Student: The target is a cell surface protein from Eubacteriales: MKRRKTALLLSTLAICSTMMVTANAESQSTELEYTIKNDPTYTVEIPAKIKIAKDGSDMTIKASNVNYLDDKKVSVSIAGTSYFRNQMVLTNSETRAVMRYQIVKEDGTVIETNGQQNQVNGVEVASFTKDGEVTDKVLPVELPSSTTGDYSGTITFDIGLVDAK

The starting design is a 70-residue minibinder: EPFFPLPNLSELPLKGKPHEILEELGPDGKVIMIIRFNKDGRIKKITVFNEDGKPIVVIKFLSEDDEDDD

How does it sit?

Tutor: Every structure and outcome here is computed, and none is measured. The binder's fourth strand, Ile56 to Leu62, pairs through backbone hydrogen bonds with target Tyr42, Val44, Ile46 and Ala48. Binder Asn50 hydrogen-bonds to target Asp39, and the binder's N-terminal loop lies along target Phe157 to Val162.

Student: That is our first parent. In E1M+I56T, binder Glu1 has no steady contact, while Ile56 rests against target Asp39 and Thr41. What is the outcome?

Tutor: Predicted binding is about unchanged, so the parent stays. The pose shifts, and Thr56 loses target Asp39 but keeps Thr41 and the strand pairing, plausibly because threonine is also beta-branched.

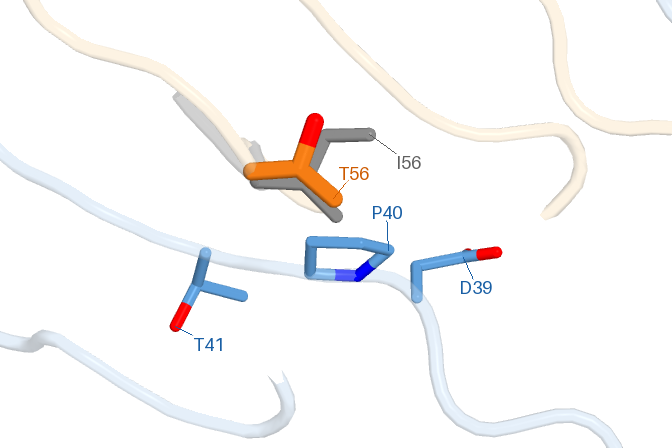
I56T near target Asp39, Pro40 and Thr41, with the old side chain gray, the new orange and the target blue. The close-ups each come from a single predicted structure, whose polar contacts are dashed; the text follows the consensus of the predictions, so the two can differ.

Student: Does E1D+R42G+L62Y damage binding? Binder Arg42 grazes target Thr154, and Leu62 leans on target Glu45.

Tutor: It doesn't; modelled binding is stable. Tyr62 adds packing with target Ile46 and Pro47 and a hydrogen bond to Thr60's backbone, while Asp1 and Gly42 hold no contact. Extra contacts need not bring a gain.

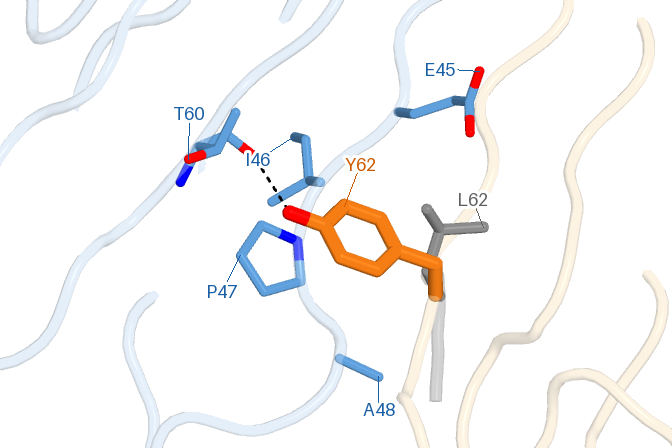
L62Y among target Glu45, Ile46, Pro47 and Thr60.

Student: Binder Asn8 touches target Asp158, and Ser63 brushes target Ala48. Does N8V+S63N compromise binding?

Tutor: No, it is predicted to match the parent. Val8 and Asn63 keep those partners, which may explain the tie, although binder Ser10 gains a backbone hydrogen bond to target Asp158.

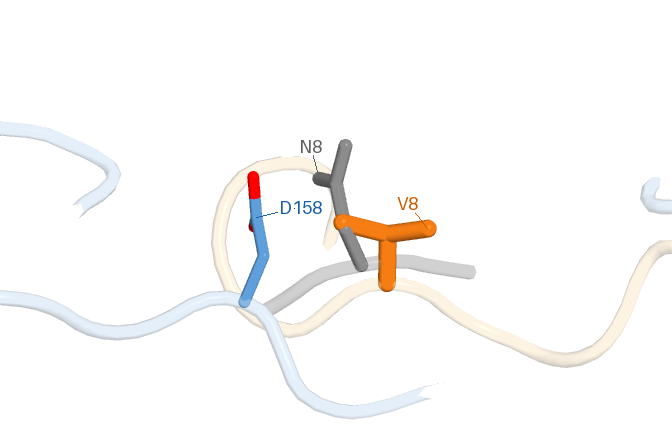
N8V beside target Asp158.

Student: Binder Phe4 contacts target Asp158 and Val162, and Val57 meets target Tyr42. Is F4Q+V57T better, worse or a tie?

Tutor: A computed tie. In a shifted pose, Gln4 lets go while Thr57 keeps target Tyr42, suggesting the Phe4 ring is dispensable.

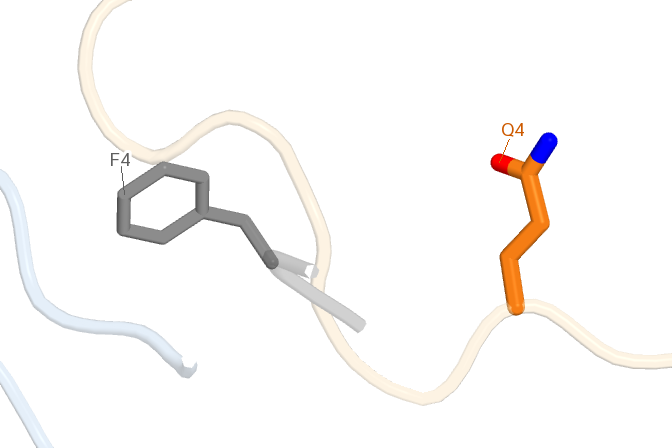
F4Q, with no target residue close enough to draw.

Student: Is R42E+N50H predicted to bind more tightly or more loosely? Binder Arg42 skims target Thr154, and Asn50 bonds to target Asp39.

Tutor: More loosely, by prediction. His50 still bonds to target Asp39 and Glu42 grazes target Lys49, but the pose shifts and binder Ile56 loses Asp39. The larger histidine may fit less well.

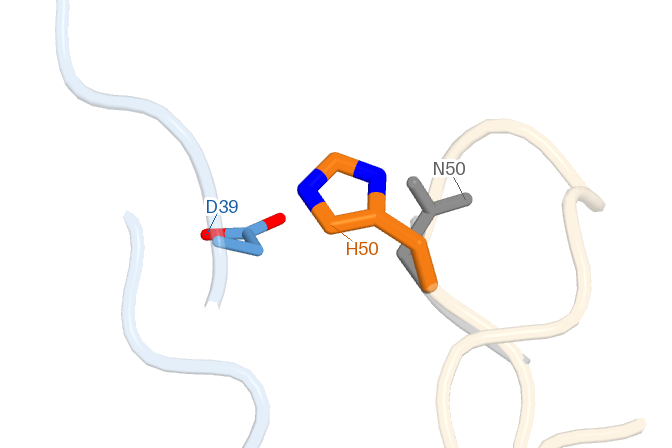
N50H beside target Asp39.

Student: How does I59G+F61Y+S63N fare? Binder Ile59 sits against target Ile159, while Phe61 and, faintly, Ser63 touch target Ala48.

Tutor: Predicted binding is severely impaired, and no reliable pose emerges. Glycine removes hydrophobic packing and tends to destabilize strands, so I59G is a likely culprit, though F61Y could contribute.

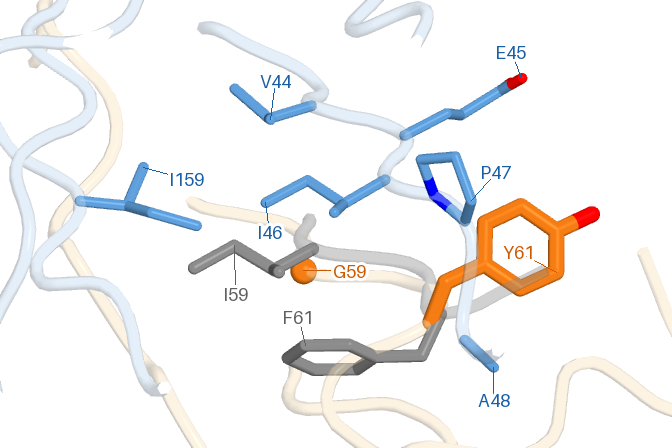
F61Y and I59G overlaid on the parent's pose, near target Val44 to Ala48 and Ile159.

Student: Does I56H+K60R+L62F hurt? Binder Ile56 contacts target Asp39 and Thr41, and Lys60 and Leu62 both touch target Glu45.

Tutor: It does; modelled binding suffers. The strand pairing survives a shift, and Arg60 keeps target Glu45. His56 trades its packing for a bond to target Pro40's backbone, and Phe62 moves to target Ile46. Losing the original packing at both strand ends may be the cost.

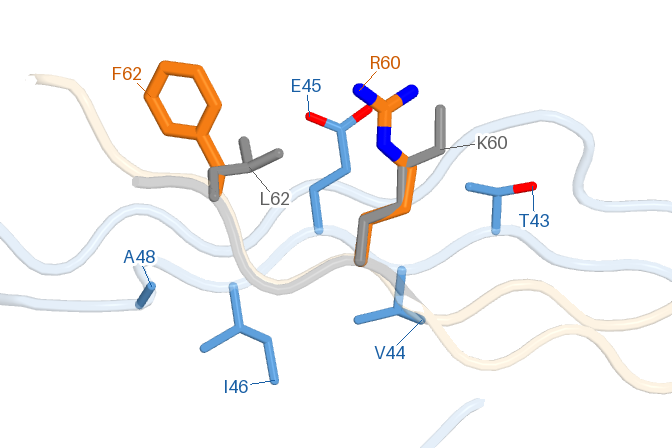
L62F and K60R opposite target Thr43 to Ile46 and Ala48.

Student: Binder Phe3 lies against target Lys72 and Leu161, pairing with the latter's backbone, and Arg42 just reaches target Thr154. Does F3T+R42T compromise binding?

Tutor: No, the predictions put it level. Neither threonine holds a contact, but the pose shifts and binder Leu22 and Leu25 meet target Arg3 and Arg4, perhaps compensating.

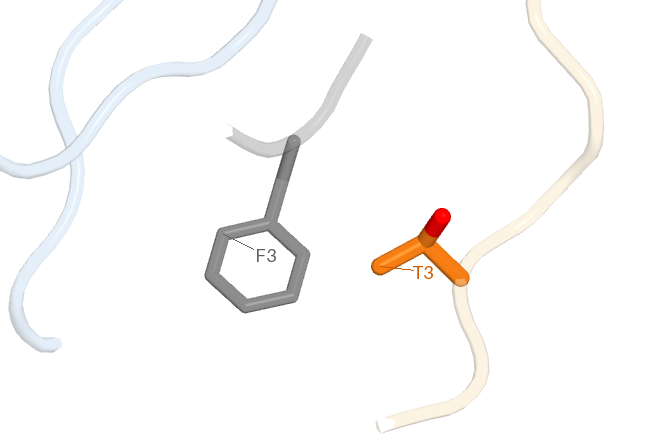
F3T, with no target residue within drawing range.

Student: How would you rate N50K+I59V? Binder Asn50 holds target Asp39, and Ile59 meets target Ile159.

Tutor: Far worse, as modelled. Lys50 forms a salt bridge with target Asp39 and Val59 still reaches target Ile159, though the pose shifts and binder Ile56 loses Asp39. These contacts hardly explain so large a drop.

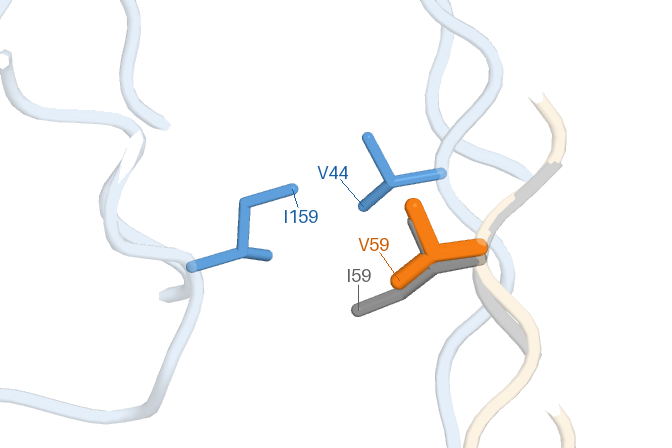
I59V near target Val44 and Ile159.

Student: Is R42S+I59W+L62I expected to be tighter or looser? The old binder residues touch target Thr154 lightly, Ile159 and Glu45, respectively.

Tutor: Much looser in the prediction, with no trustworthy pose. Tryptophan may be too bulky at position 59, but this candidate doesn't isolate it.

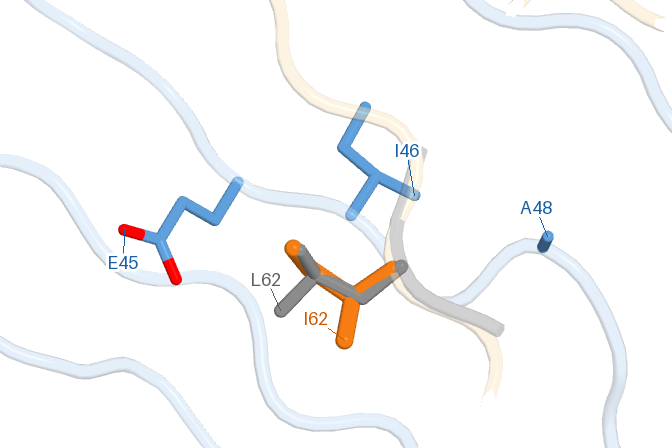
L62I near target Glu45, Ile46 and Ala48.

Student: What happens with F3E+L9T+V57P? Binder Phe3 contacts target Lys72 and Leu161, Leu9 meets target Phe157, and Val57 meets target Tyr42.

Tutor: Computed binding falls sharply, and the binder cannot be placed with confidence. Proline lacks a backbone amide hydrogen and distorts strands, so it plausibly disrupts the pairing strand.

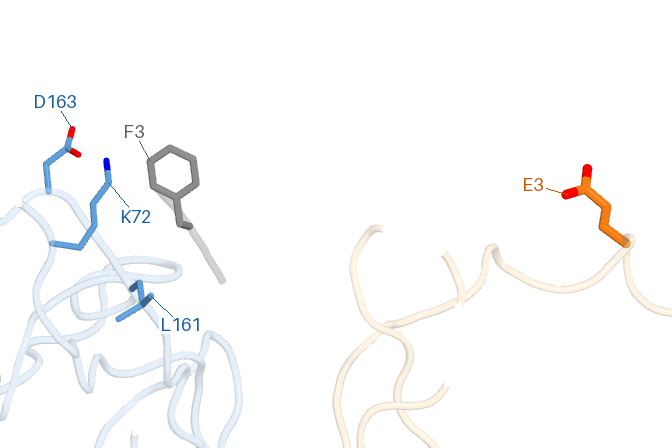
F3E overlaid on the parent's pose, near target Lys72, Leu161 and Asp163.

Student: Does N8A+L9A damage binding? Binder Asn8 and Leu9 rest on target Asp158 and Phe157.

Tutor: It doesn't; predicted binding improves, and this becomes the parent. Ala8 only brushes target Asp158, but Ala9 makes a backbone hydrogen bond to it. With the pose shifted, binder Leu6 gains target Ile159 and binder Ile59 gains target Val44. Smaller side chains probably let the loop settle closer.

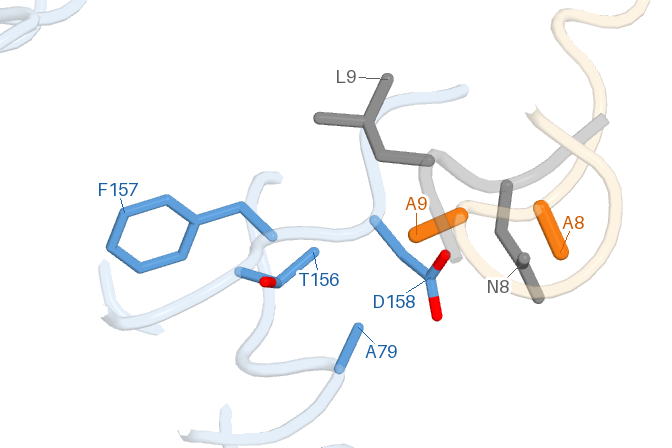
L9A and N8A near target Ala79, Thr156, Phe157 and Asp158.

Student: Binder Leu14 grazes target Thr156, and Ile59 now meets target Val44 and Ile159. Does L14F+I59Y compromise binding?

Tutor: Yes, according to the prediction. The pose is different, and Phe14 has no steady contact. Tyr59 hydrogen-bonds to target Tyr42 and Ile159's backbone but loses Val44, suggesting the ring cannot sit where isoleucine does.

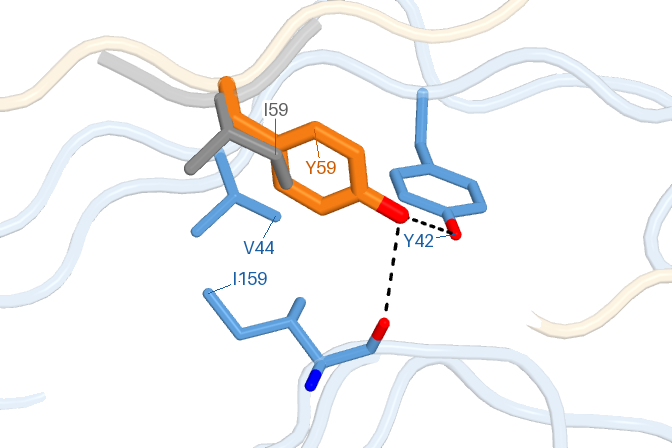
I59Y among target Tyr42, Val44 and Ile159.

Student: Better, worse or a tie for F3L+N50V? Binder Phe3 now has no steady partner, while Asn50 still bonds to target Asp39.

Tutor: Far worse by prediction, without a dependable pose. Valine's side chain cannot donate that hydrogen bond, making N50V the likelier cause.

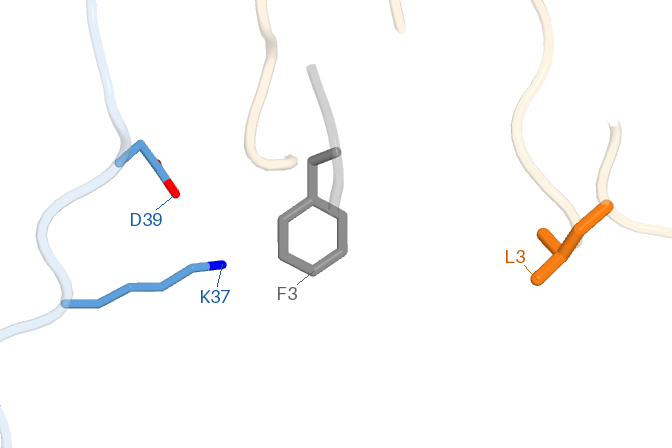
F3L overlaid on the parent's pose, near target Lys37 and Asp39.

Student: Binder Leu6 lies on target Ile159, and Lys60 on target Glu45. Is L6I+K60R modelled as tighter or looser?

Tutor: Neither; it is expected to bind about as well. Arg60 forms a salt bridge with target Glu45, and a shift brings binder Glu20 and Glu23 to target Arg3 and Arg4. Ile6 scarcely reaches target Ile159, so gains and losses may cancel.

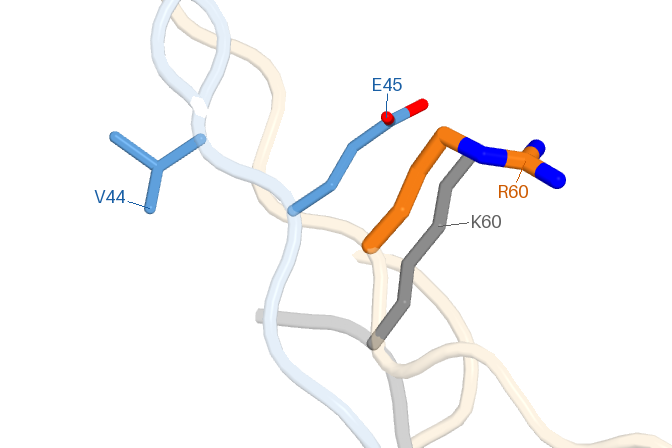
K60R beside target Val44 and Glu45.

Student: What is the outcome of K44R+E51D? Binder Lys44 has no steady contact, and Glu51 forms a salt bridge with target Lys37.

Tutor: Modelled binding is about unchanged. The pose shifts, Arg44 stays free and the shorter Asp51 merely brushes target Lys37, so that bridge seems to matter little.

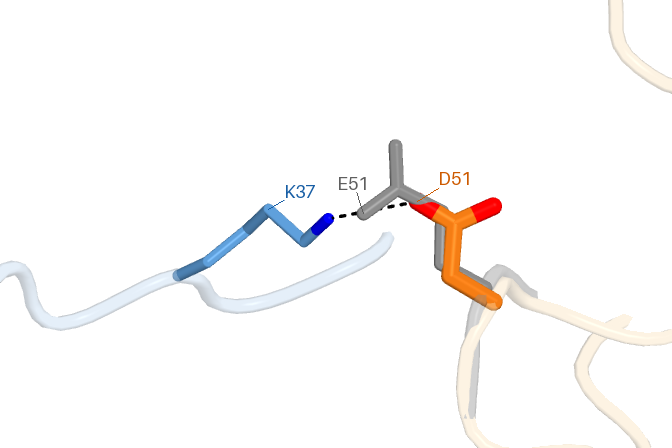
E51D near target Lys37.

Student: Does P5E+E11K+E51Q do harm? Binder Pro5 and Glu11 lack steady contacts, and Glu51 pairs with target Lys37.

Tutor: It doesn't; predicted binding improves, making this the parent. The pose shifts, Lys11 grazes target Arg3, and Glu5 and Gln51 hold no contact. The contacts don't explain the gain.

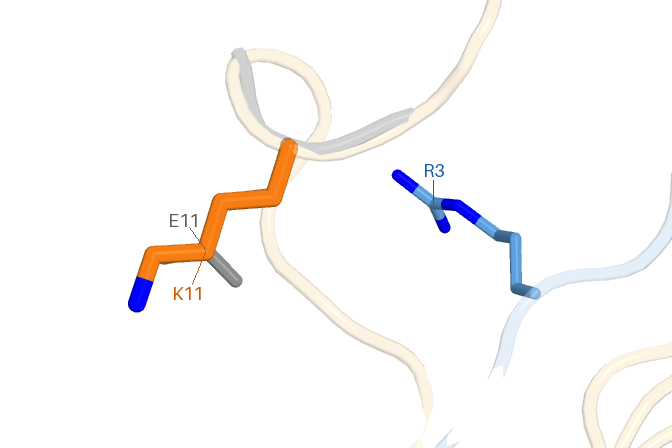
E11K near target Arg3.

Student: Binder Leu6 touches target Ile159, and Ala9 has its backbone bond to target Asp158. Does L6I+A9L compromise binding?

Tutor: Yes, computed binding weakens. Ile6 disengages, and Leu9 trades that bond for packing against target Phe157 and Ile159. In the shifted pose, binder Ile56 regains target Asp39, but binder Ile59 and Phe61 lose target Val44 and Ile46. Since L6I appears in an earlier tie, bulk at position 9 is the stronger suspect.

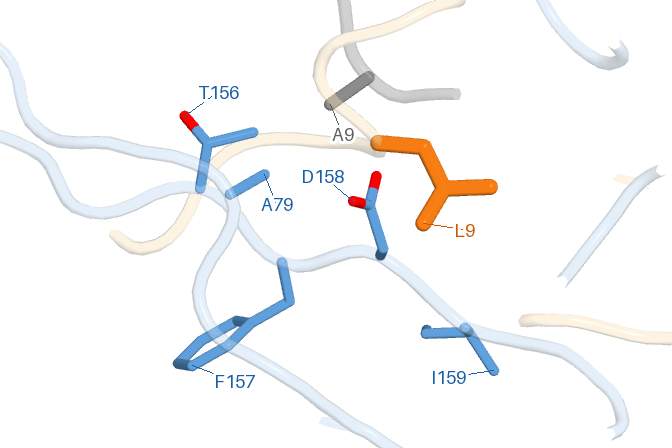
A9L near target Ala79 and Thr156 to Ile159.

Student: Which design is best overall?

Tutor: The one carrying N8A+L9A and P5E+E11K+E51Q, which has a confidently modelled interface and is predicted to bind better than the start: EPFFELPAASKLPLKGKPHEILEELGPDGKVIMIIRFNKDGRIKKITVFNQDGKPIVVIKFLSEDDEDDD

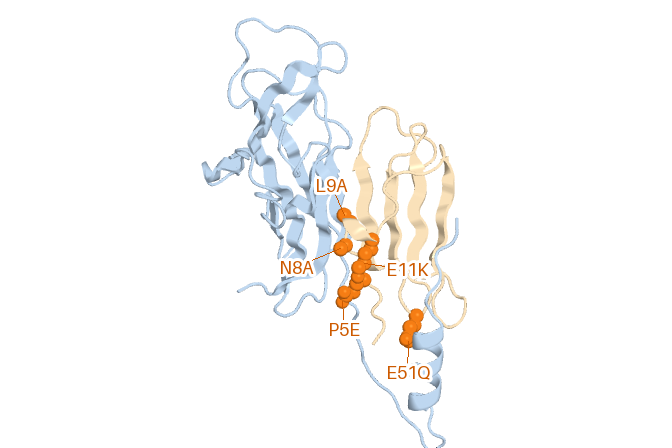
The final complex, with the target pale blue, the binder pale orange and the changed side chains as orange spheres.

Student: What does this target want from a binder?

Tutor: The predictions favor an intact strand at binder positions 56 to 62, paired with target Tyr42 to Ala48. Binder Ile59 supplies a medium-sized hydrophobic side chain against target Val44 and Ile159, and Asn50 a compact hydrogen-bond donor for target Asp39. Every candidate changing either fares worse, though always alongside other edits. Binder Phe61 covers target Ile46 and Ala48, while threonine appears tolerated at binder position 56 or 57, arginine at 60 and tyrosine at 62.

In the binder's loop, they favor alanines at 8 and 9, with Leu6 against target Ile159. The final design also sets binder Glu24 against target Arg3 and Lys5, Leu25 along target Lys5's backbone, and Pro27 on target Leu9, though no edit tests these positions.

The predictions argue against glycine or proline in the pairing strand, against shrinking or enlarging binder Ile59, and against assuming that an added salt bridge improves predicted binding.